The target is TsaE, a tRNA threonylcarbamoyladenosine biosynthesis protein: MASTHLLHTEDATQDLARYFAKLARVGDVILLSGPLGAGKSVFARAFLRAVCQNPALEVPSPTYTLVQTYQAPIGALSHFDLWRLGGPDELEELGWDEAREGIVLVEWPERLEDLAPQDALQLTLTVGADGVRSLSVEGWQDRLPAAGVVQAP

The starting design is an 87-residue minibinder: GEEQRILNELAEALFEFFRIAGRIRKALRELGGNLSPRQRRRFERIKRFFEALDAFIDVLREENPSAEEARRYYEEVRERFREIFED

The predicted pose of the binder on its target:
Amino acid sequence: MASTHLLHTEDATQDLARYFAKLARVGDVILLSGPLGAGKSVFARAFLRAVCQNPALEVPSPTYTLVQTYQAPIGALSHFDLWRLGGPDELEELGWDEAREGIVLVEWPERLEDLAPQDALQLTLTVGADGVRSLSVEGWQDRLPAAGVVQAP
Amino acid sequence: GEEQRILNELAEALFEFFRIAGRIRKALRELGGNLSPRQRRRFERIKRFFEALDAFIDVLREENPSAEEARRYYEEVRERFREIFED
Repeated sequence: MASTHLLHTEDATQDLARYFAKLARVGDVILLSGPLGAGKSVFARAFLRAVCQNPALEVPSPTYTLVQTYQAPIGALSHFDLWRLGGPDELEELGWDEAREGIVLVEWPERLEDLAPQDALQLTLTVGADGVRSLSVEGWQDRLPAAGVVQAP
Repeated sequence: GEEQRILNELAEALFEFFRIAGRIRKALRELGGNLSPRQRRRFERIKRFFEALDAFIDVLREENPSAEEARRYYEEVRERFREIFED
């Protein structure tokens, strides 16, 4: 069951990130796909700040470090950016298995290949021809409204 | 538009070089620092390849990257890669 939602503003992206943050549970993997400039960093920052309950949280890009770890009231969070990933050995060295004990947010999840969990939340940001961003949502069928309403502004 | 499409194609084109870089890093770890003089010279070329990859990543992450500029950095990565295997 998939849904697609138009995001007319950066605030709309942030609101969706906060919405998913309220639903997140320890053990969850959130896969965040999309091209450069689609709003992944905006989503990631708002998501992490919301789960950590800290609006001022510093969220540095994990492009070069491949992973950044955070502590939230609910549990540990790991923010992966797998663009530069060399292979599965490097993912293991980054602590992927240990990270799965908490909440995991993954940018460039196609680099996971067969390691992507089948029960993960799959979020895809795109930029339409008119410049309007959209979010496609797949997964968490038992947590998301059956009517396909992901966004409640 | 067309420029953003090109930038995204370049970002994805790097996946193979990132896989190659991973294989190189693994091979170097397995050698443990037992590099012959010939291997040490090749290692210097490898370092330049890694530097070119980092520079290209920096360009693609600029606020308003140029596809033309990004292409030049991509070609630099390709050239440094070729040099690893030159005599």

The site combines loops and helices. Target residues Pro35, Leu36, Tyr64, Trp83 and Trp108 offer nonpolar and aromatic surfaces, Ser61, Thr63 and Arg84 add polar groups, and Asp89, Glu90 and Glu93 form an acidic patch. The binder meets them with its first two helices.

All structures and binding outcomes here come from a prediction model, with none measured. Each design is compared with the reference, meaning the best design so far, initially the starting sequence.

Binder Leu60, in the second helix, rests against target Leu36 and Trp83. What happens to binding with Leu60→Phe? It is predicted to deteriorate sharply. The model cannot place the variant reliably, perhaps because the rigid ring needs more room than leucine. The reference stands.

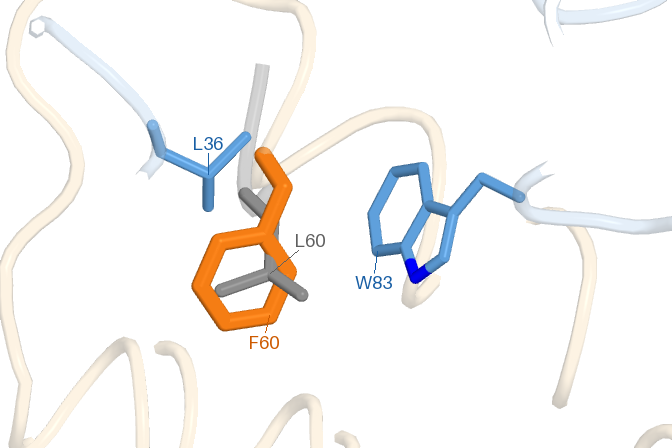
Leu60→Phe, laid onto the earlier design's pose, with the old side chain gray, the new one orange, and target Leu36 and Trp83 blue. Each close-up shows one of several predicted models, with close polar atoms joined by dashes; the description keeps to bonds found in a majority of the models.

Binder Ile57, also in the second helix, touches target Tyr64, Trp83 and Arg84. If you try Ile57→Val, what outcome do you anticipate? The prediction is an improvement. Valine keeps the same partners, so the contacts alone do not explain the gain, though being one carbon smaller may ease the fit. This design becomes the reference.

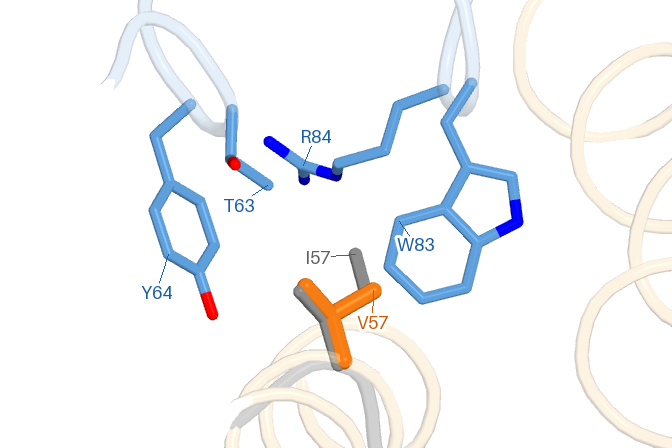
Ile57→Val among target Thr63, Tyr64, Trp83 and Arg84.

Binder Val57 now sits against target Tyr64, Trp83 and Arg84. Rank Val57→Leu against the reference: which binds more strongly? The reference, by a wide computed margin. The variant has no dependable docking arrangement. Leucine branches farther from the backbone than valine or isoleucine, which may put its bulk where space is short.

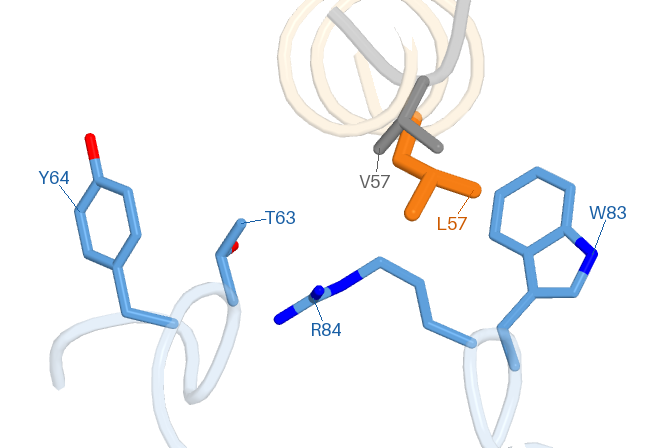
Val57→Leu beside target Tyr64, Trp83 and Arg84.

Suppose Val57→Glu replaces that same valine, next to target Tyr64, Trp83 and Arg84. Does this make a poorer binder? Yes, a far poorer one in the prediction, with no trustworthy complex. Although target Arg84 is a possible charge partner, burying a carboxylate among aromatic rings probably costs too much. Valine stays.

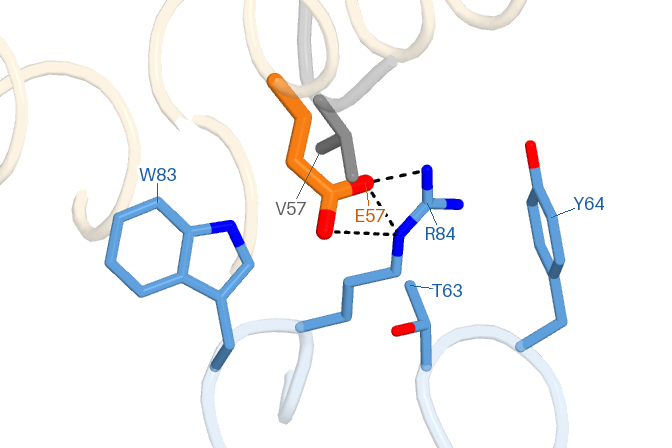
Val57→Glu with target Tyr64, Trp83 and Arg84.

Binder Gln4, early in the first helix, hydrogen-bonds to the backbone of target Leu36. What is the expected affinity change for Gln4→Lys? A large decrease. The binder's position becomes uncertain, possibly because lysine's longer, charged side chain cannot reproduce the amide's bonding geometry. The reference keeps glutamine.

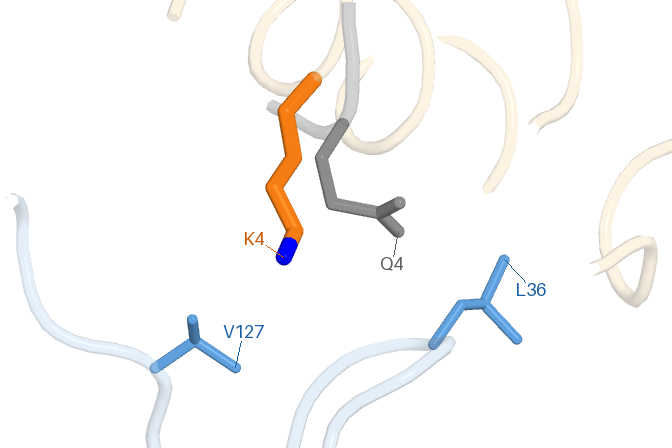
Gln4→Lys near target Leu36 and Val127.

Binder Gly22, in the first helix, only grazes target Gly86 and Glu90. Would Gly22→Lys disrupt binding? Yes, modelled binding is severely disrupted, and no clear bound arrangement emerges. Nearby acidic groups might suit a positive charge, but the helix may pass too close to the target to admit a long side chain. Glycine remains.

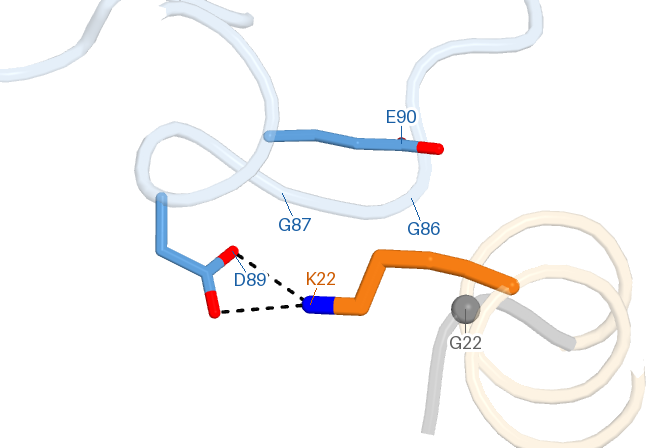
Gly22→Lys facing target Gly86, Gly87, Asp89 and Glu90.

Binder Phe18, in the first helix, lies against target Trp83 and Arg84. What happens when the binder carries Phe18→Val? Predicted binding falls steeply, and the complex is too uncertain to read. Valine probably cannot match the ring's reach, and it also favors helices less. The replacement is dropped.

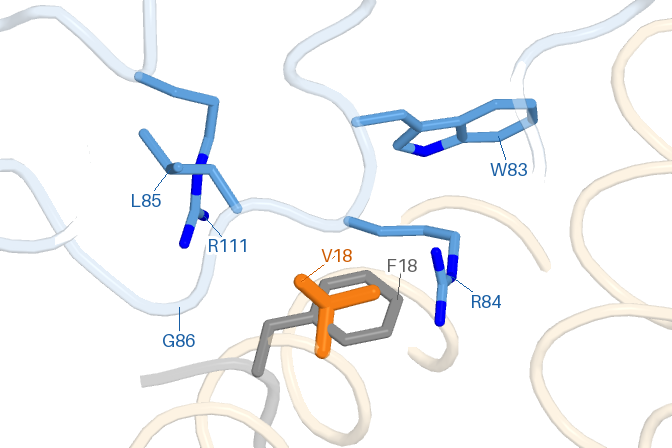
Phe18→Val alongside target Trp83, Arg84 and Leu85.

Binder Lys26, in the first helix, forms a salt bridge with target Asp89. What would you anticipate from Lys26→Arg? Essentially no change in predicted binding. Arginine keeps the bridge and adds packing against Asp89, while a backbone hydrogen bond between binder Asp54 and target Tyr64 disappears. Either positive side chain seems adequate, and the reference retains lysine.

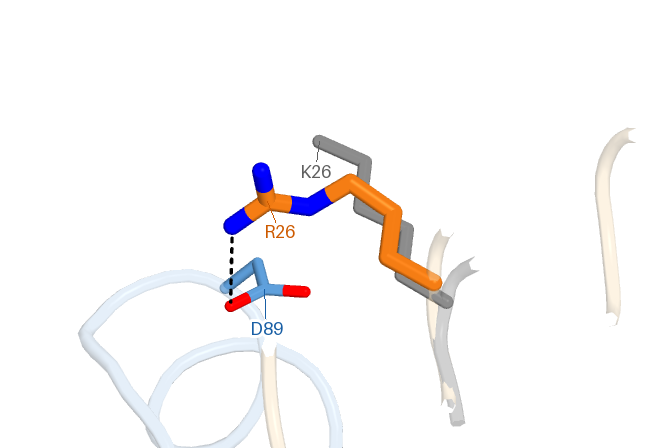
Lys26→Arg opposite target Asp89.

Binder Ala11, in the first helix, nestles against target Leu36 and Trp83, with a backbone hydrogen bond to the latter. Which binds more strongly, Ala11→Gly or the reference? The reference is predicted to be much stronger and stays. The variant cannot be positioned with confidence. Glycine removes a packing methyl group and makes the backbone more flexible, and either effect could be responsible.

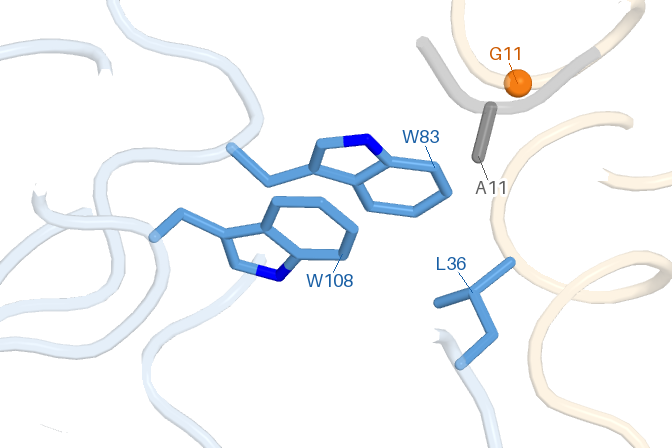
Ala11→Gly amid target Leu36, Trp83 and Trp108.

Binder Phe15, one helical turn along, contacts target Trp83, Trp108, Glu110 and Arg111. Suppose Phe15→Trp is present: is the binder poorer? Yes, much poorer by computation, with no convincing fit to the target. Tryptophan preserves aromatic character, but its fused rings may be too large for this space. Phenylalanine is kept.

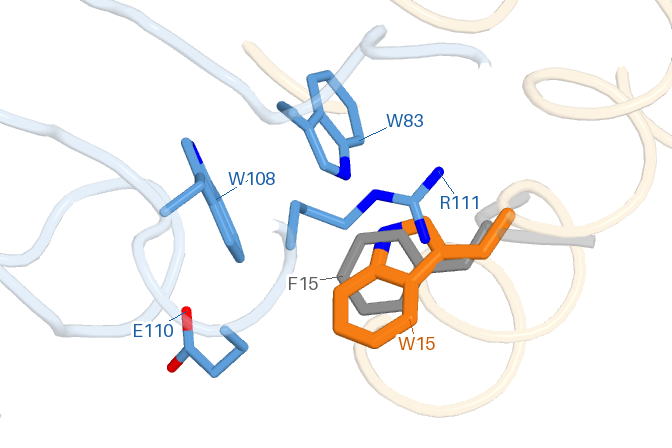
Phe15→Trp with target Trp83, Trp108, Glu110 and Arg111.

Binder Arg61, in the second helix, hydrogen-bonds to target Ser61 and Thr63 and leans on the threonine. What affinity change is expected for Arg61→Leu? A large decrease. The model finds no reliable placement. Leucine's side chain cannot form hydrogen bonds, which plausibly leaves this polar loop without a partner. Arginine stays.

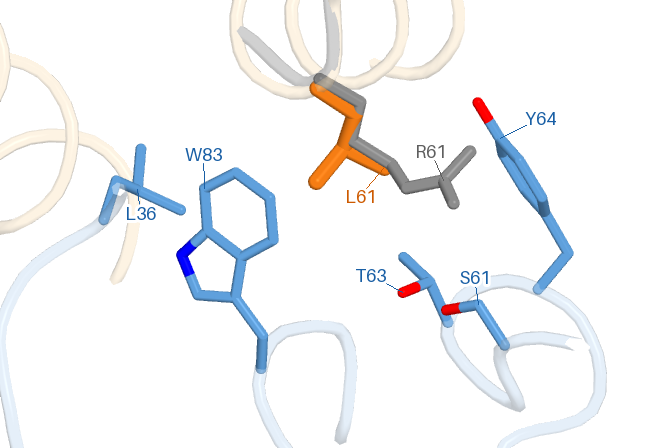
Arg61→Leu near target Ser61, Thr63, Tyr64 and Trp83.

Binder Leu14, in the first helix, makes only glancing contact with target Trp83. Would Leu14→Ala disrupt binding? No, it greatly enhances predicted binding. Alanine has no persistent target contact, but binder Phe56 now settles against target Trp83. Meanwhile, binder Asp54 and Asp58 lose their backbone hydrogen bonds with target Tyr64, and Asp54 loses its salt bridge to target Arg84. Removing bulk may let the helices fit around the tryptophan well enough to outweigh those losses. This design, which also carries Val57, becomes the reference.

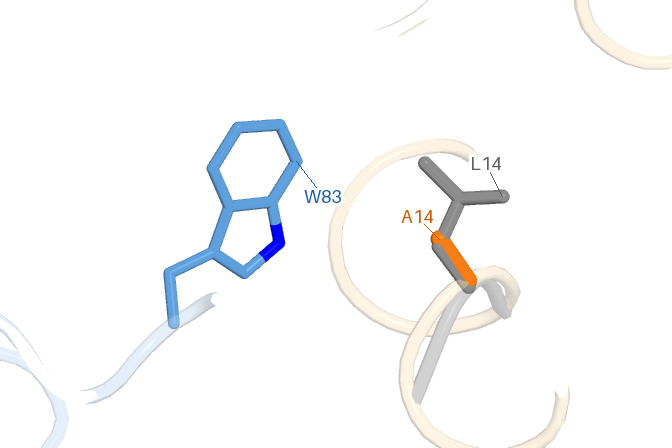
Leu14→Ala beside target Trp83.

In this reference, binder Val57 still touches target Tyr64, Trp83 and Arg84. What happens with Val57→Glu now that the binder has Ala14? Predicted binding again deteriorates greatly, leaving no credible arrangement. The same result in both backgrounds suggests that glutamate suits this position poorly, and the reference is unchanged.

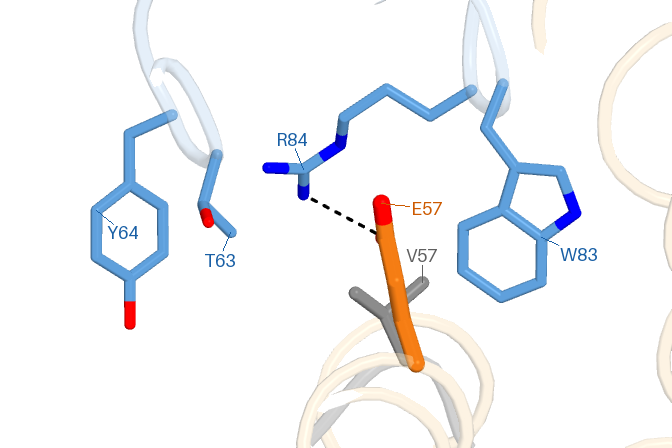
Val57→Glu among target Thr63, Tyr64, Trp83 and Arg84.

If you instead try Val57→Phe, where the valine meets target Tyr64, Trp83 and Arg84, what do you anticipate? The model gives a steep decline and cannot settle on a complex. Aromatic neighbors can reward a ring, but only if it fits. As with leucine, crowding is the likely problem, and valine remains.

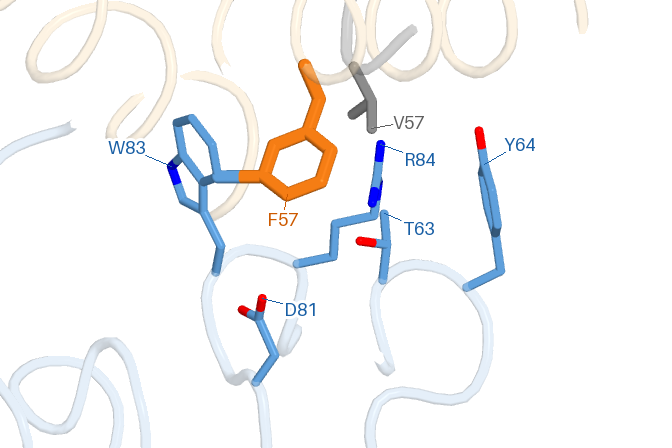
Val57→Phe with target Tyr64, Asp81, Trp83 and Arg84.

Binder Arg61 now hydrogen-bonds to target Ser61 and Thr63 and rests against Thr63 and Tyr64. Rank Arg61→Lys against the reference: which is stronger? Neither, as their predicted binding looks equivalent. Lysine keeps the bond and packing with target Thr63, gives up Ser61 and Tyr64, and touches Trp83. Together with the leucine result, this suggests that a long, positive hydrogen-bond donor is what matters. The reference keeps arginine.

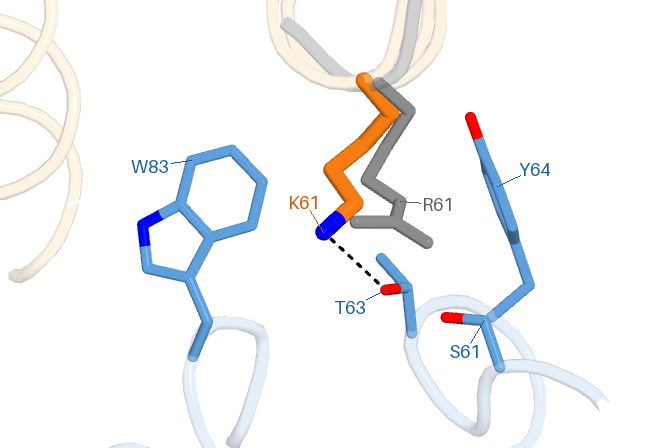
Arg61→Lys alongside target Ser61, Thr63, Tyr64 and Trp83.

Binder Phe56, in the second helix, presses against target Trp83. Suppose Phe56→Met is present: does the binder become poorer? Yes, it is predicted to bind less well. Methionine makes no lasting target contact. Binder Ala11 regains target Leu36 and binder Asp54 regains its bridge to target Arg84, but these apparently cannot make up for the lost ring. Phenylalanine stays.

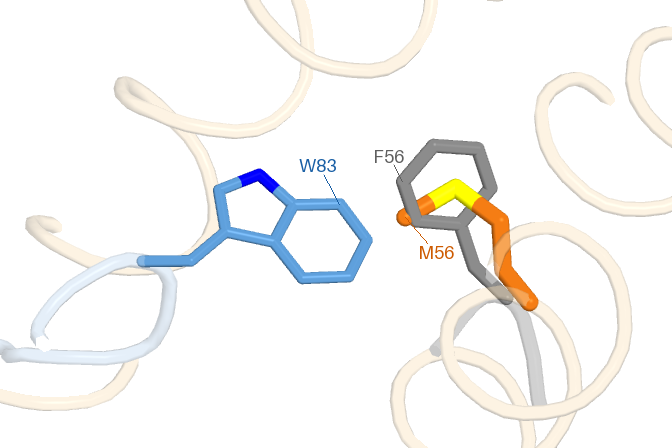
Phe56→Met near target Trp83.

Binder Asn8, in the first helix, touches target Pro35 and Leu36 and hydrogen-bonds to the Leu36 backbone. What is the expected affinity change for Asn8→Gln? None to speak of. Glutamine loses the packing against Leu36 but keeps the Pro35 contact and the hydrogen bond, so the amide may matter more than the exact length. The replacement is not carried forward.

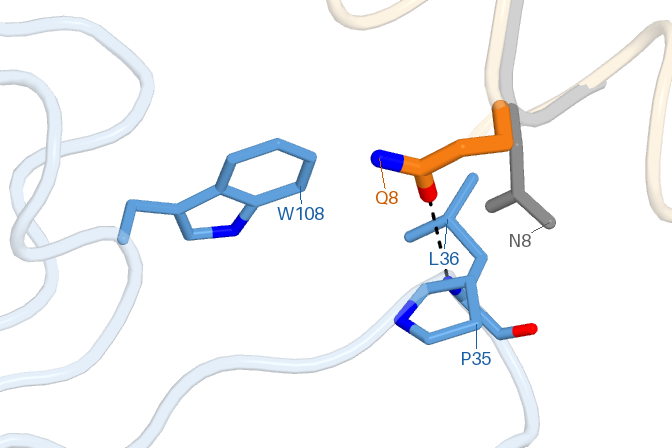
Asn8→Gln beside target Pro35, Leu36 and Trp108.

The best design overall carries Leu14→Ala and Ile57→Val, has a confidently modelled interface, and is predicted to bind far better than the start: GEEQRILNELAEAAFEFFRIAGRIRKALRELGGNLSPRQRRRFERIKRFFEALDAFVDVLREENPSAEEARRYYEEVRERFREIFED

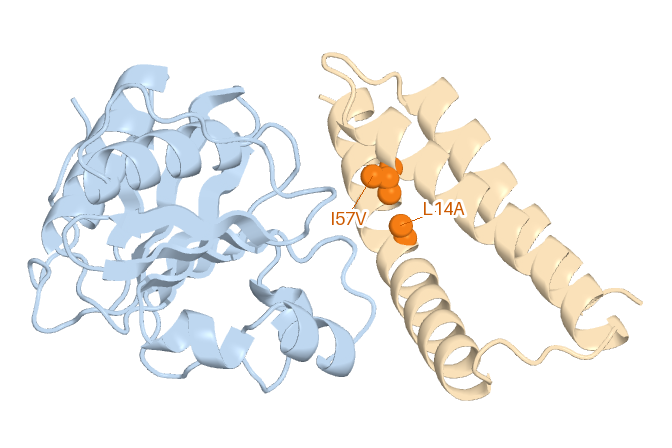
The final complex, with the target pale blue, the binder pale orange, and the side chains from Leu14→Ala and Ile57→Val as orange spheres.

The predictions favor a binder that fits closely around target Trp83. That means phenylalanines at binder positions 15, 18 and 56, leucine at 60, alanine at 11 and compact valine at 57. At position 14, alanine does much better than leucine, probably by making room for its neighbors.

Around this center, they favor amides at binder positions 4 and 8 for the backbone of target Leu36, and arginine or lysine at 61 for target Thr63. Either positive residue also serves at binder position 26, opposite target Asp89. Binder Arg25 and Arg29 pair with target Glu90 and Glu93, although no design tests their contribution.

The predictions argue against added bulk at binder positions 15, 57 and 60, glutamate at 57, and lysine at 4 or 22. They also disfavor trimming Ala11 or Phe18, giving up the ring at 56, or making position 61 nonpolar. This target appears to want closely sized nonpolar side chains around its tryptophan, bordered by polar groups that can reach its loops.